Designing a minibinder for the RCK domain of TvoK

The target is the RCK N-terminal domain of TvoK, a calcium-gated potassium channel from Thermoplasma volcanium.

Target sequence: KNHTIICNWNAYTRNIIEGNRDEEAAPIVILSENTDNSEKYQNVFFVKGDCTSEDDLKNAAIEDAARVVIMSDIENNAIPEDLLDAKTLLSIFTVRKLNNAVEIIAEVRDEKNKKHAVSAGATEVLS

Starting binder sequence: MRIVRPDGSDEPTEYVRALEAKLAELFGDDVDKITIYLDDDENIVGFDLDPNAGITKLELLNGILIFLDEWDAAN

In silico complex, binder last:
């Protein structure tokens, strides 16, 4: 409830969590296919899944989330590099289908895709 | 290709016709298995794909991105 969902666990996601630890911070749910790094962080929960899946987002309580942060899935060898931004956009569309009010912060690899991410429903876009 | 608008209209604007033409070029007969959701300003806000389609949602979205890049360059 009132939690942050972070899509795709990678080195940047870990740095964000370690650099922003706050003893009163809202809960964080990591929704990622790779949960082998299920480390015990205070108030951080790992859920195996993918933000392109409606069922997986519902398992992460997307309807009650305060924000979704979608990181590029750059460590997933199954996704060709030129399709990484398409996956990010699909994640944005899927999140927005399930919660039309939530704040969405999304990372795109190609600057040309910033405007497409905004059109898909992202509140803020990083490259 | 099917279009869903908030007011229920399925009027084929120039934008919609160009989108359908591009997706048909990319995906052939699978274009008939695609549903596109538009808002009042003709922004694409969602899509559905018939489970019998020979393409994935990721492939479809990549095709939509190609169209958007070409449309923006022309307009």
């Amino acid at each position: 409830k009132n939690h942050t969902i972070i899509c795709n666990w990678n080195a940047y996601t870990r740095n964000i969590i370690e650099g922003n630890r706050d003893e009163e911070a809202a809960p964080i749910v990591i929704l990622s296919e790779n949960t082998d790094n299920s480390e015990k962080y205070q108030n951080v929960f790992f859920v195996k899944g993918d933000c392109t899946s409606e069922d997986d987002l519902k398992n992460a309580a997307i309807e009650d989330a305060a924000r979704v942060v979608i990181m590029s899935d750059i460590e997933n060898n199954a996704i060709p590099e030129d399709l990484l931004d398409a996956k990010t956009l699909l994640s944005i569309f899927t999140v927005r289908k399930l919660n039309n009010a939530v704040e969405i912060i999304a990372e795109v690899r190609d600057e040309k895709n910033k405007k497409h991410a905004v059109s898909a429903g992202a509140t803020e876009v990083l490259s | 290709m099917r279009i869903v608008r908030p007011d229920g209209s399925d009027e084929p604007t120039e934008y919609v016709r160009a989108l359908e033409a591009k997706l048909a070029e990319l995906f052939g007969d699978d274009v008939d298995k695609i549903t596109i959701y538009l808002d009042d300003d003709e922004n694409i806000v969602g899509f559905d794909l018939d489970p019998n389609a020979g393409i994935t949602k990721l492939e479809l979205l990549n095709g939509i991105l190609i169209f958007l890049d070409e449309w923006d360059a022309a307009n």

None of these binders has been made or tested, so every structure and outcome is computed rather than measured.

Round 1. Can you assess whether the binder change F47E damages binding to the target? Result: It doesn't; predicted binding improves greatly. On the binder's third strand, F47 lies against target L90 and F93. Glutamate keeps only F93, while binder N43 gains contact with target S119, and binder L65 with target D85. Removing the bulky ring may let the surrounding surface settle closer. This variant becomes the incumbent, the design that changes are made on and compared with.

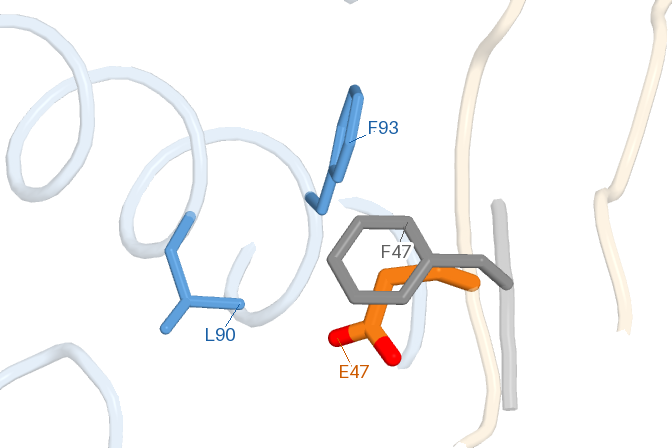
F47E beside target L90 and F93, with the old side chain gray, the new one orange and target residues blue. Dashes in these pictures mark polar contacts in a single prediction; only those that persist from model to model count as bonds in the text.

Round 2. Is the V45W + G46I variant a weaker or stronger partner for the target? Result: Much weaker, by prediction. In the incumbent's third strand, V45 only grazes target F93, S119 and A120, and G46 just reaches F93. With both enlarged, the binder has no reliable placement. There may be too little room here, though neither change can be blamed separately.

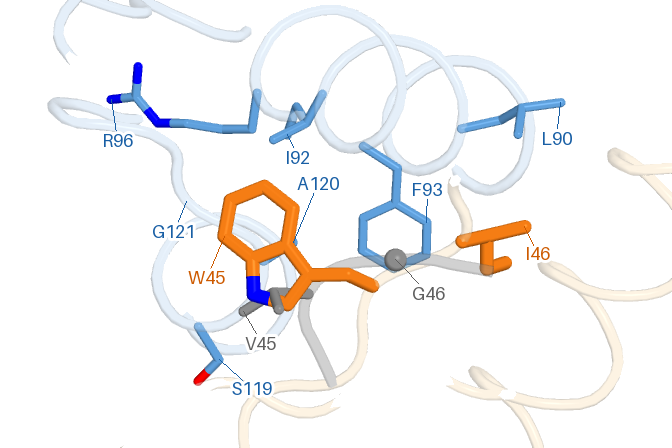
V45W + G46I laid onto the incumbent's pose, near target residues including F93, S119 and A120.

Round 3. Can you tell whether P12E damages the interface? Result: Yes, predicted binding suffers badly. Neither residue at this binder loop position touches the target consistently, yet binder N43 loses target S119 and binder L65 loses target D85. Local contacts do not explain this. Proline restricts the backbone, so it may help hold the binder in shape.

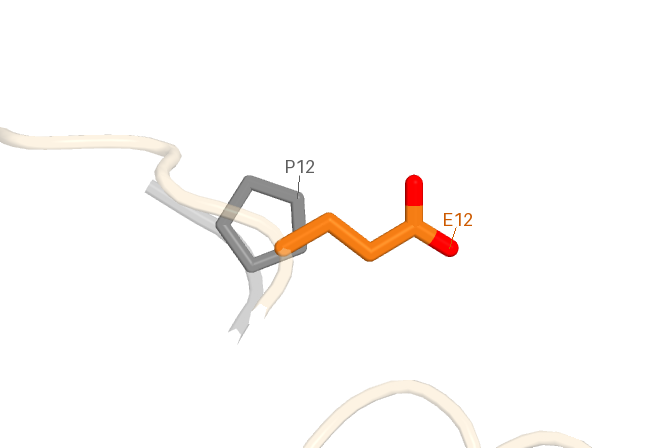
P12E, with no target residue near enough to draw.

Round 4. Does L65R damage binding to the target? Result: It does; modelled binding falls sharply. From the binder's third helix, L65 nestles against target D85, A86, L89 and H116. The arginine variant yields no dependable complex. Despite the acidic D85 nearby, a long charged chain probably fits poorly where leucine covers nonpolar surface.

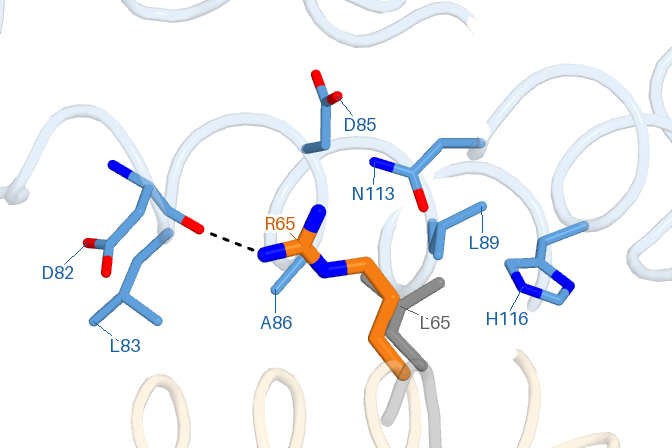
L65R among target residues including D85, A86, L89 and H116.

Round 5. Is the I44F + V45Y variant a weaker or stronger partner? Result: Far weaker, the prediction suggests. Binder I44, in a loop, rests on target F93, while neighbouring V45 skims the same ring. With aromatics at both positions, no convincing binding arrangement emerges. Crowding around F93 is plausible, but the changes are not tested apart.

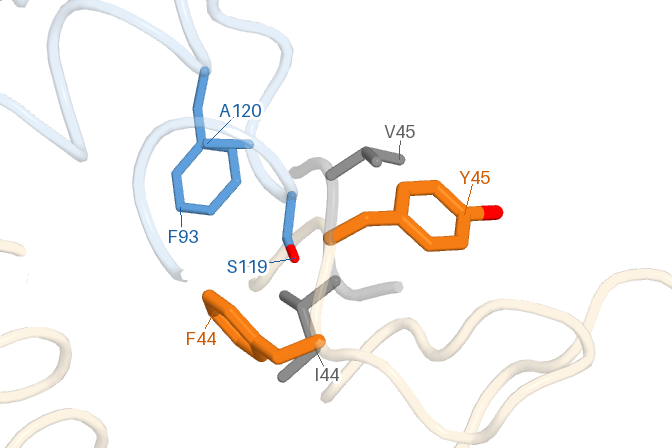
I44F + V45Y with target F93, S119 and A120.

Round 6. Could you say whether E47Y damages the interface? Result: Yes, binding is expected to suffer severely. Binder E47 leans on target F93, whereas the tyrosine variant cannot be placed with confidence. Both phenylalanine and tyrosine fare much worse here than glutamate, suggesting that an aromatic ring is too large for the space.

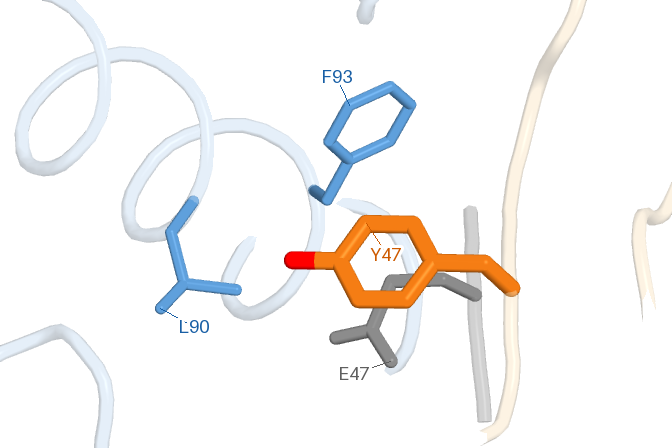
E47Y alongside target L90 and F93.

Round 7. Can you assess whether I44L + L58Y damages binding? Result: It does; computed binding is far poorer. In the incumbent, I44 meets target F93, and L58 in the third helix meets target L83, A86 and K87. The variant has no trustworthy pose. Altered branching in the loop, extra bulk on the helix, or both could spoil the fit.

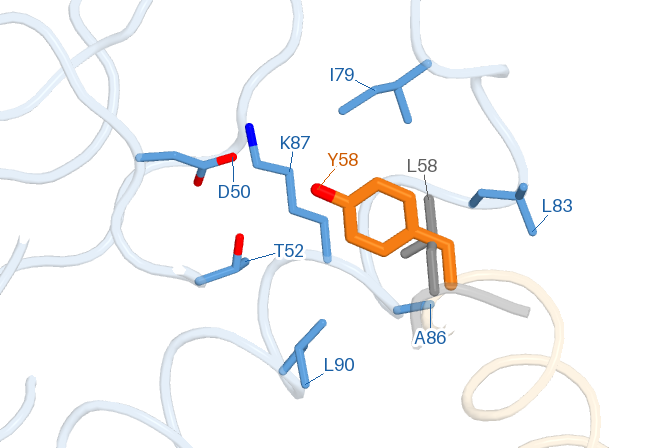
L58Y with target residues including L83, A86, K87 and L90.

Round 8. Does N43R + K57R make a weaker or stronger partner? Result: A much weaker one, as modelled. The binder's loop residue N43 touches target S119, and K57 in its third helix lies along target L90. With both replaced, the binder's placement is uncertain. Neither original contact is a charge pair, so arginine's broad charged tip may have little to offer, though either change could be responsible.

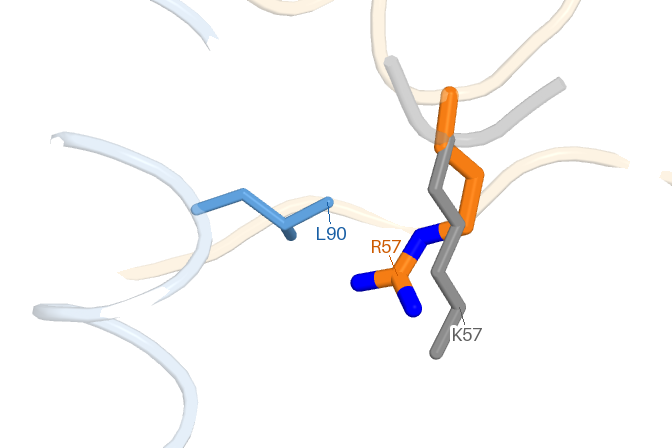
K57R next to target L90.

Round 9. Would you be able to tell whether I44V damages the interface? Result: Yes, predicted binding suffers. Valine in this binder loop still touches target F93, as isoleucine does, so the contacts alone do not explain the drop. Being a carbon smaller, it may cover less of the ring.

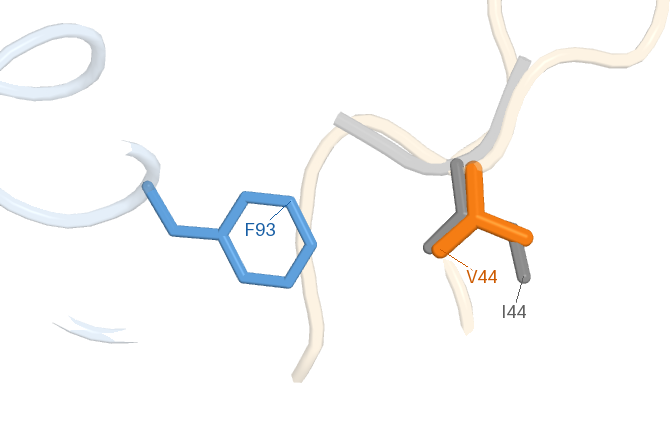
I44V beside target F93.

Round 10. Does T13S + L61A damage binding to the target? Result: It doesn't; predicted binding improves. Binder loop position 13 makes no lasting target contact before or after. In the third helix, L61 touches target A86, L89, L90 and F93, while alanine keeps only A86 and L90. However, binder N62 now reaches target A86, binder I64 reaches target L89, and binder D48 forms a salt bridge with target K97. A smaller residue may let the helix sit closer, although the gain belongs to the pair. Both changes enter the incumbent.

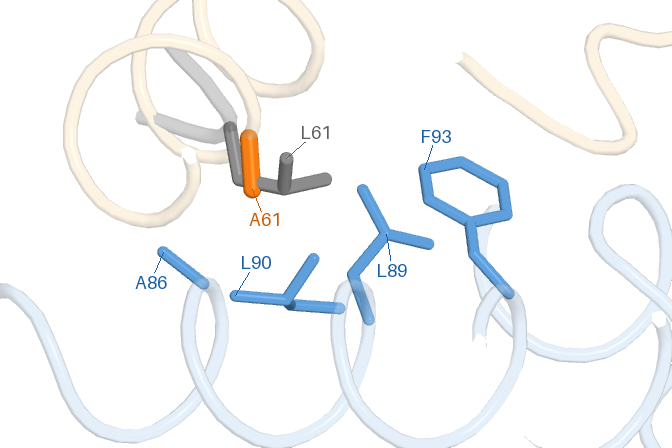
L61A with target A86, L89, L90 and F93.

Round 11. Is the L68R variant a weaker or stronger partner? Result: Far weaker, according to the prediction. L68, farther along the binder's third helix, presses against target H116, and the arginine variant finds no reliable pose. A compact nonpolar side chain probably suits the histidine ring better than a long, positively charged one.

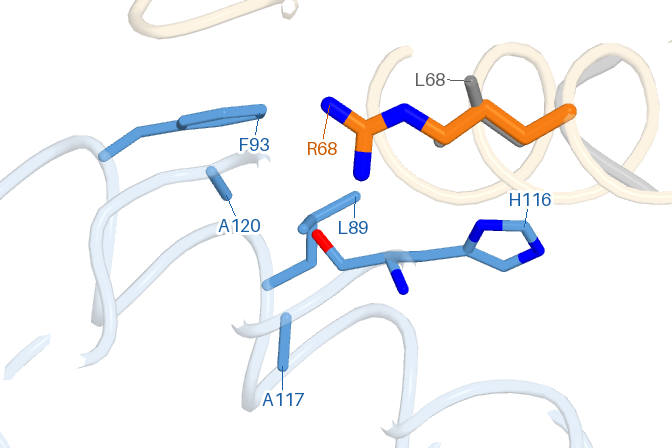
L68R laid onto the incumbent's pose, near target residues including L89, H116 and A120.

Round 12. Can you tell whether D48Q damages the interface? Result: No, predicted binding holds about level. On the binder's third strand, D48 forms a salt bridge with target K97, which neutral glutamine only brushes. The bridge seems to add little, perhaps because water competes for both charges. The incumbent keeps D48.

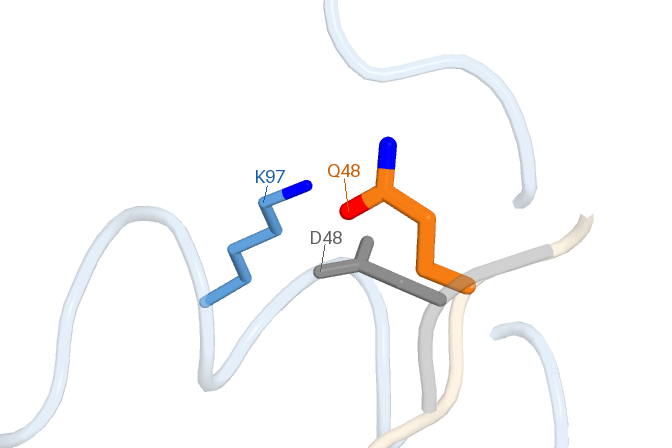
D48Q beside target K97.

Round 13. Can you assess whether E47V damages binding? Result: It doesn't; modelled binding improves. Valine keeps the contact with target F93, although binder N62 loses target A86 and binder I64 eases off target L89. Valine favors strands and offers nonpolar surface without aromatic bulk, which may explain why it beats glutamate where phenylalanine and tyrosine do not. V47 joins the incumbent.

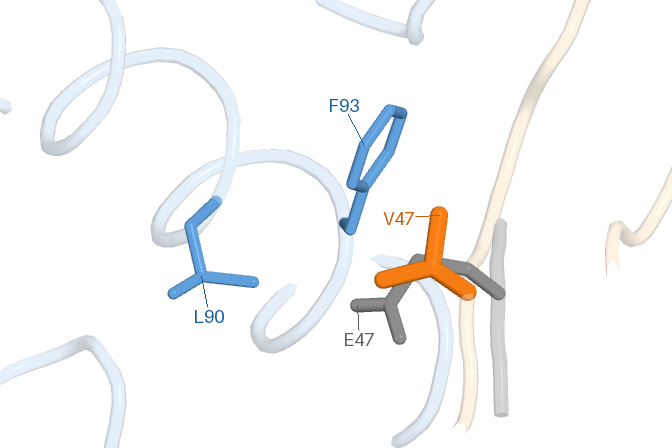
E47V with target L90 and F93.

Round 14. Is the L68N variant a weaker or stronger partner? Result: Much weaker, as computed. Binder L68 rests on target H116, but asparagine holds no consistent contact. The binder shifts, and its D69 loses a hydrogen bond to H116. Since asparagine is near leucine in size, the loss of nonpolar character is the likelier cause.

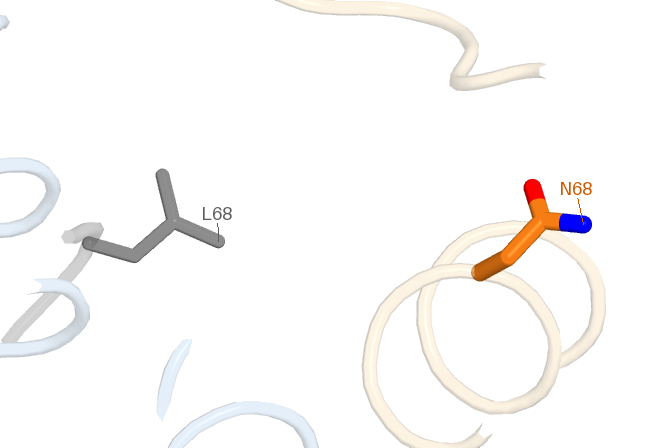
L68N with the old binder laid onto the new pose and no target residue near enough to draw.

Round 15. Could you say whether L68D damages the interface? Result: Yes, binding is expected to suffer greatly. With aspartate replacing the leucine that meets target H116, no credible complex is predicted. Positive, neutral polar and negative replacements all fare badly, pointing to a need for hydrophobic contact at binder position 68.

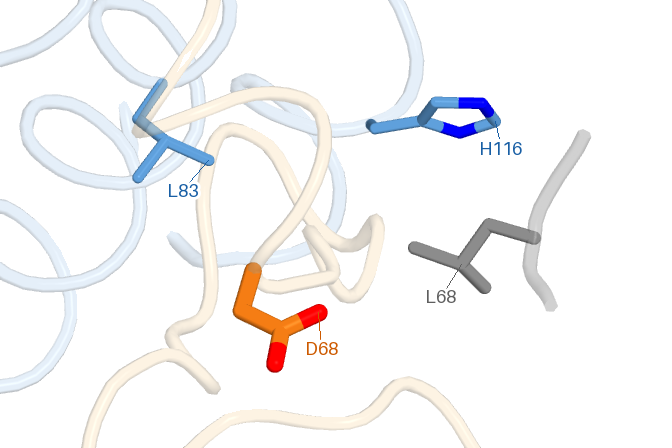
L68D laid onto the incumbent's pose, with target L83 and H116.

Round 16. Does L65D damage binding to the target? Result: It does; predicted binding drops steeply. Binder L65 now fits against target D85, A86, L89, N113 and H116, all of which aspartate scarcely reaches. Its shorter chain probably leaves a gap, and its charge may repel D85. Together with the arginine result, this suggests the site disfavors either charge.

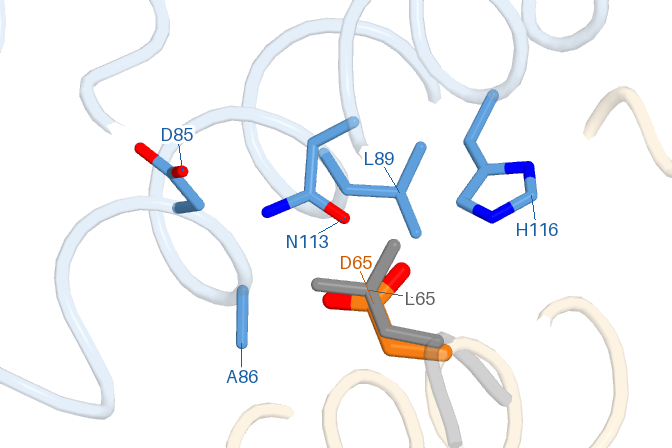
L65D among target D85, A86, L89, N113 and H116.

Round 17. Is the I64G variant a weaker or stronger partner? Result: Far weaker, by prediction. Binder I64 only skims target L89, yet the glycine variant cannot be positioned reliably. So light a contact hardly explains the loss. Glycine may instead loosen the third helix or remove packing within the binder.

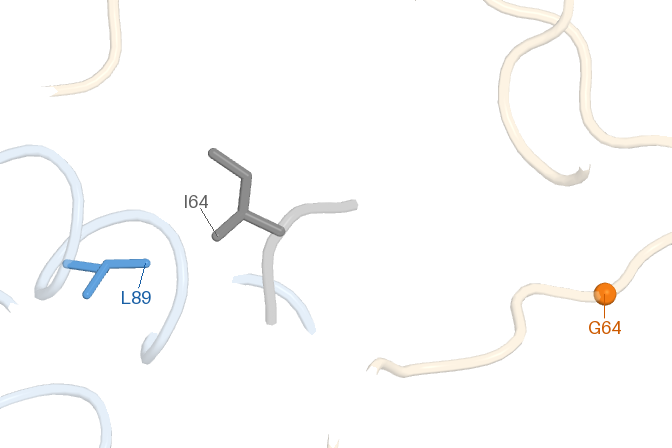
I64G laid onto the incumbent's pose, beside target L89.

The best design overall is the incumbent from round 13. It carries T13S + F47V + L61A relative to the start and is predicted to bind far better, with a confidently modelled interface.

Final binder sequence: MRIVRPDGSDEPSEYVRALEAKLAELFGDDVDKITIYLDDDENIVGVDLDPNAGITKLELANGILIFLDEWDAAN

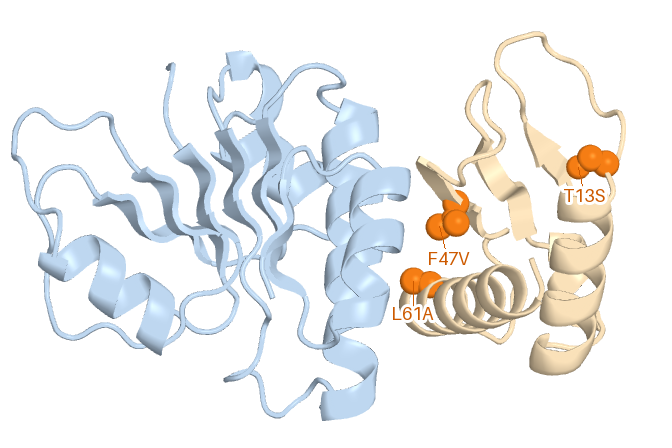
The whole final complex, with the target pale blue, the binder pale orange and side chains that differ from the start as orange spheres.

The predictions favor a binder whose third helix lays nonpolar side chains against the target's helices. Leucine is preferred at binder position 65, against target A86, L89 and H116, and at 68, against H116. Beside target F93, they favor modest branched side chains, with isoleucine at binder position 44 and valine at 47. Alanine at 61 is favored too, though it is only tried together with serine at 13.

Binder K57, L58 and N62 extend the contact over target L83, A86, K87 and L90, and binder N43 meets target S119. Binder D69 and D72 form salt bridges with target K112 and K115 respectively, but no round tests their worth. The bridge to target K97 appears dispensable.

The predictions disfavor aromatic rings at binder position 47, added bulk across 44 to 46, charge at 65, and polar or charged residues at 68. They also favor keeping binder P12 and I64, which make little or no target contact but may support the fold that presents the interface.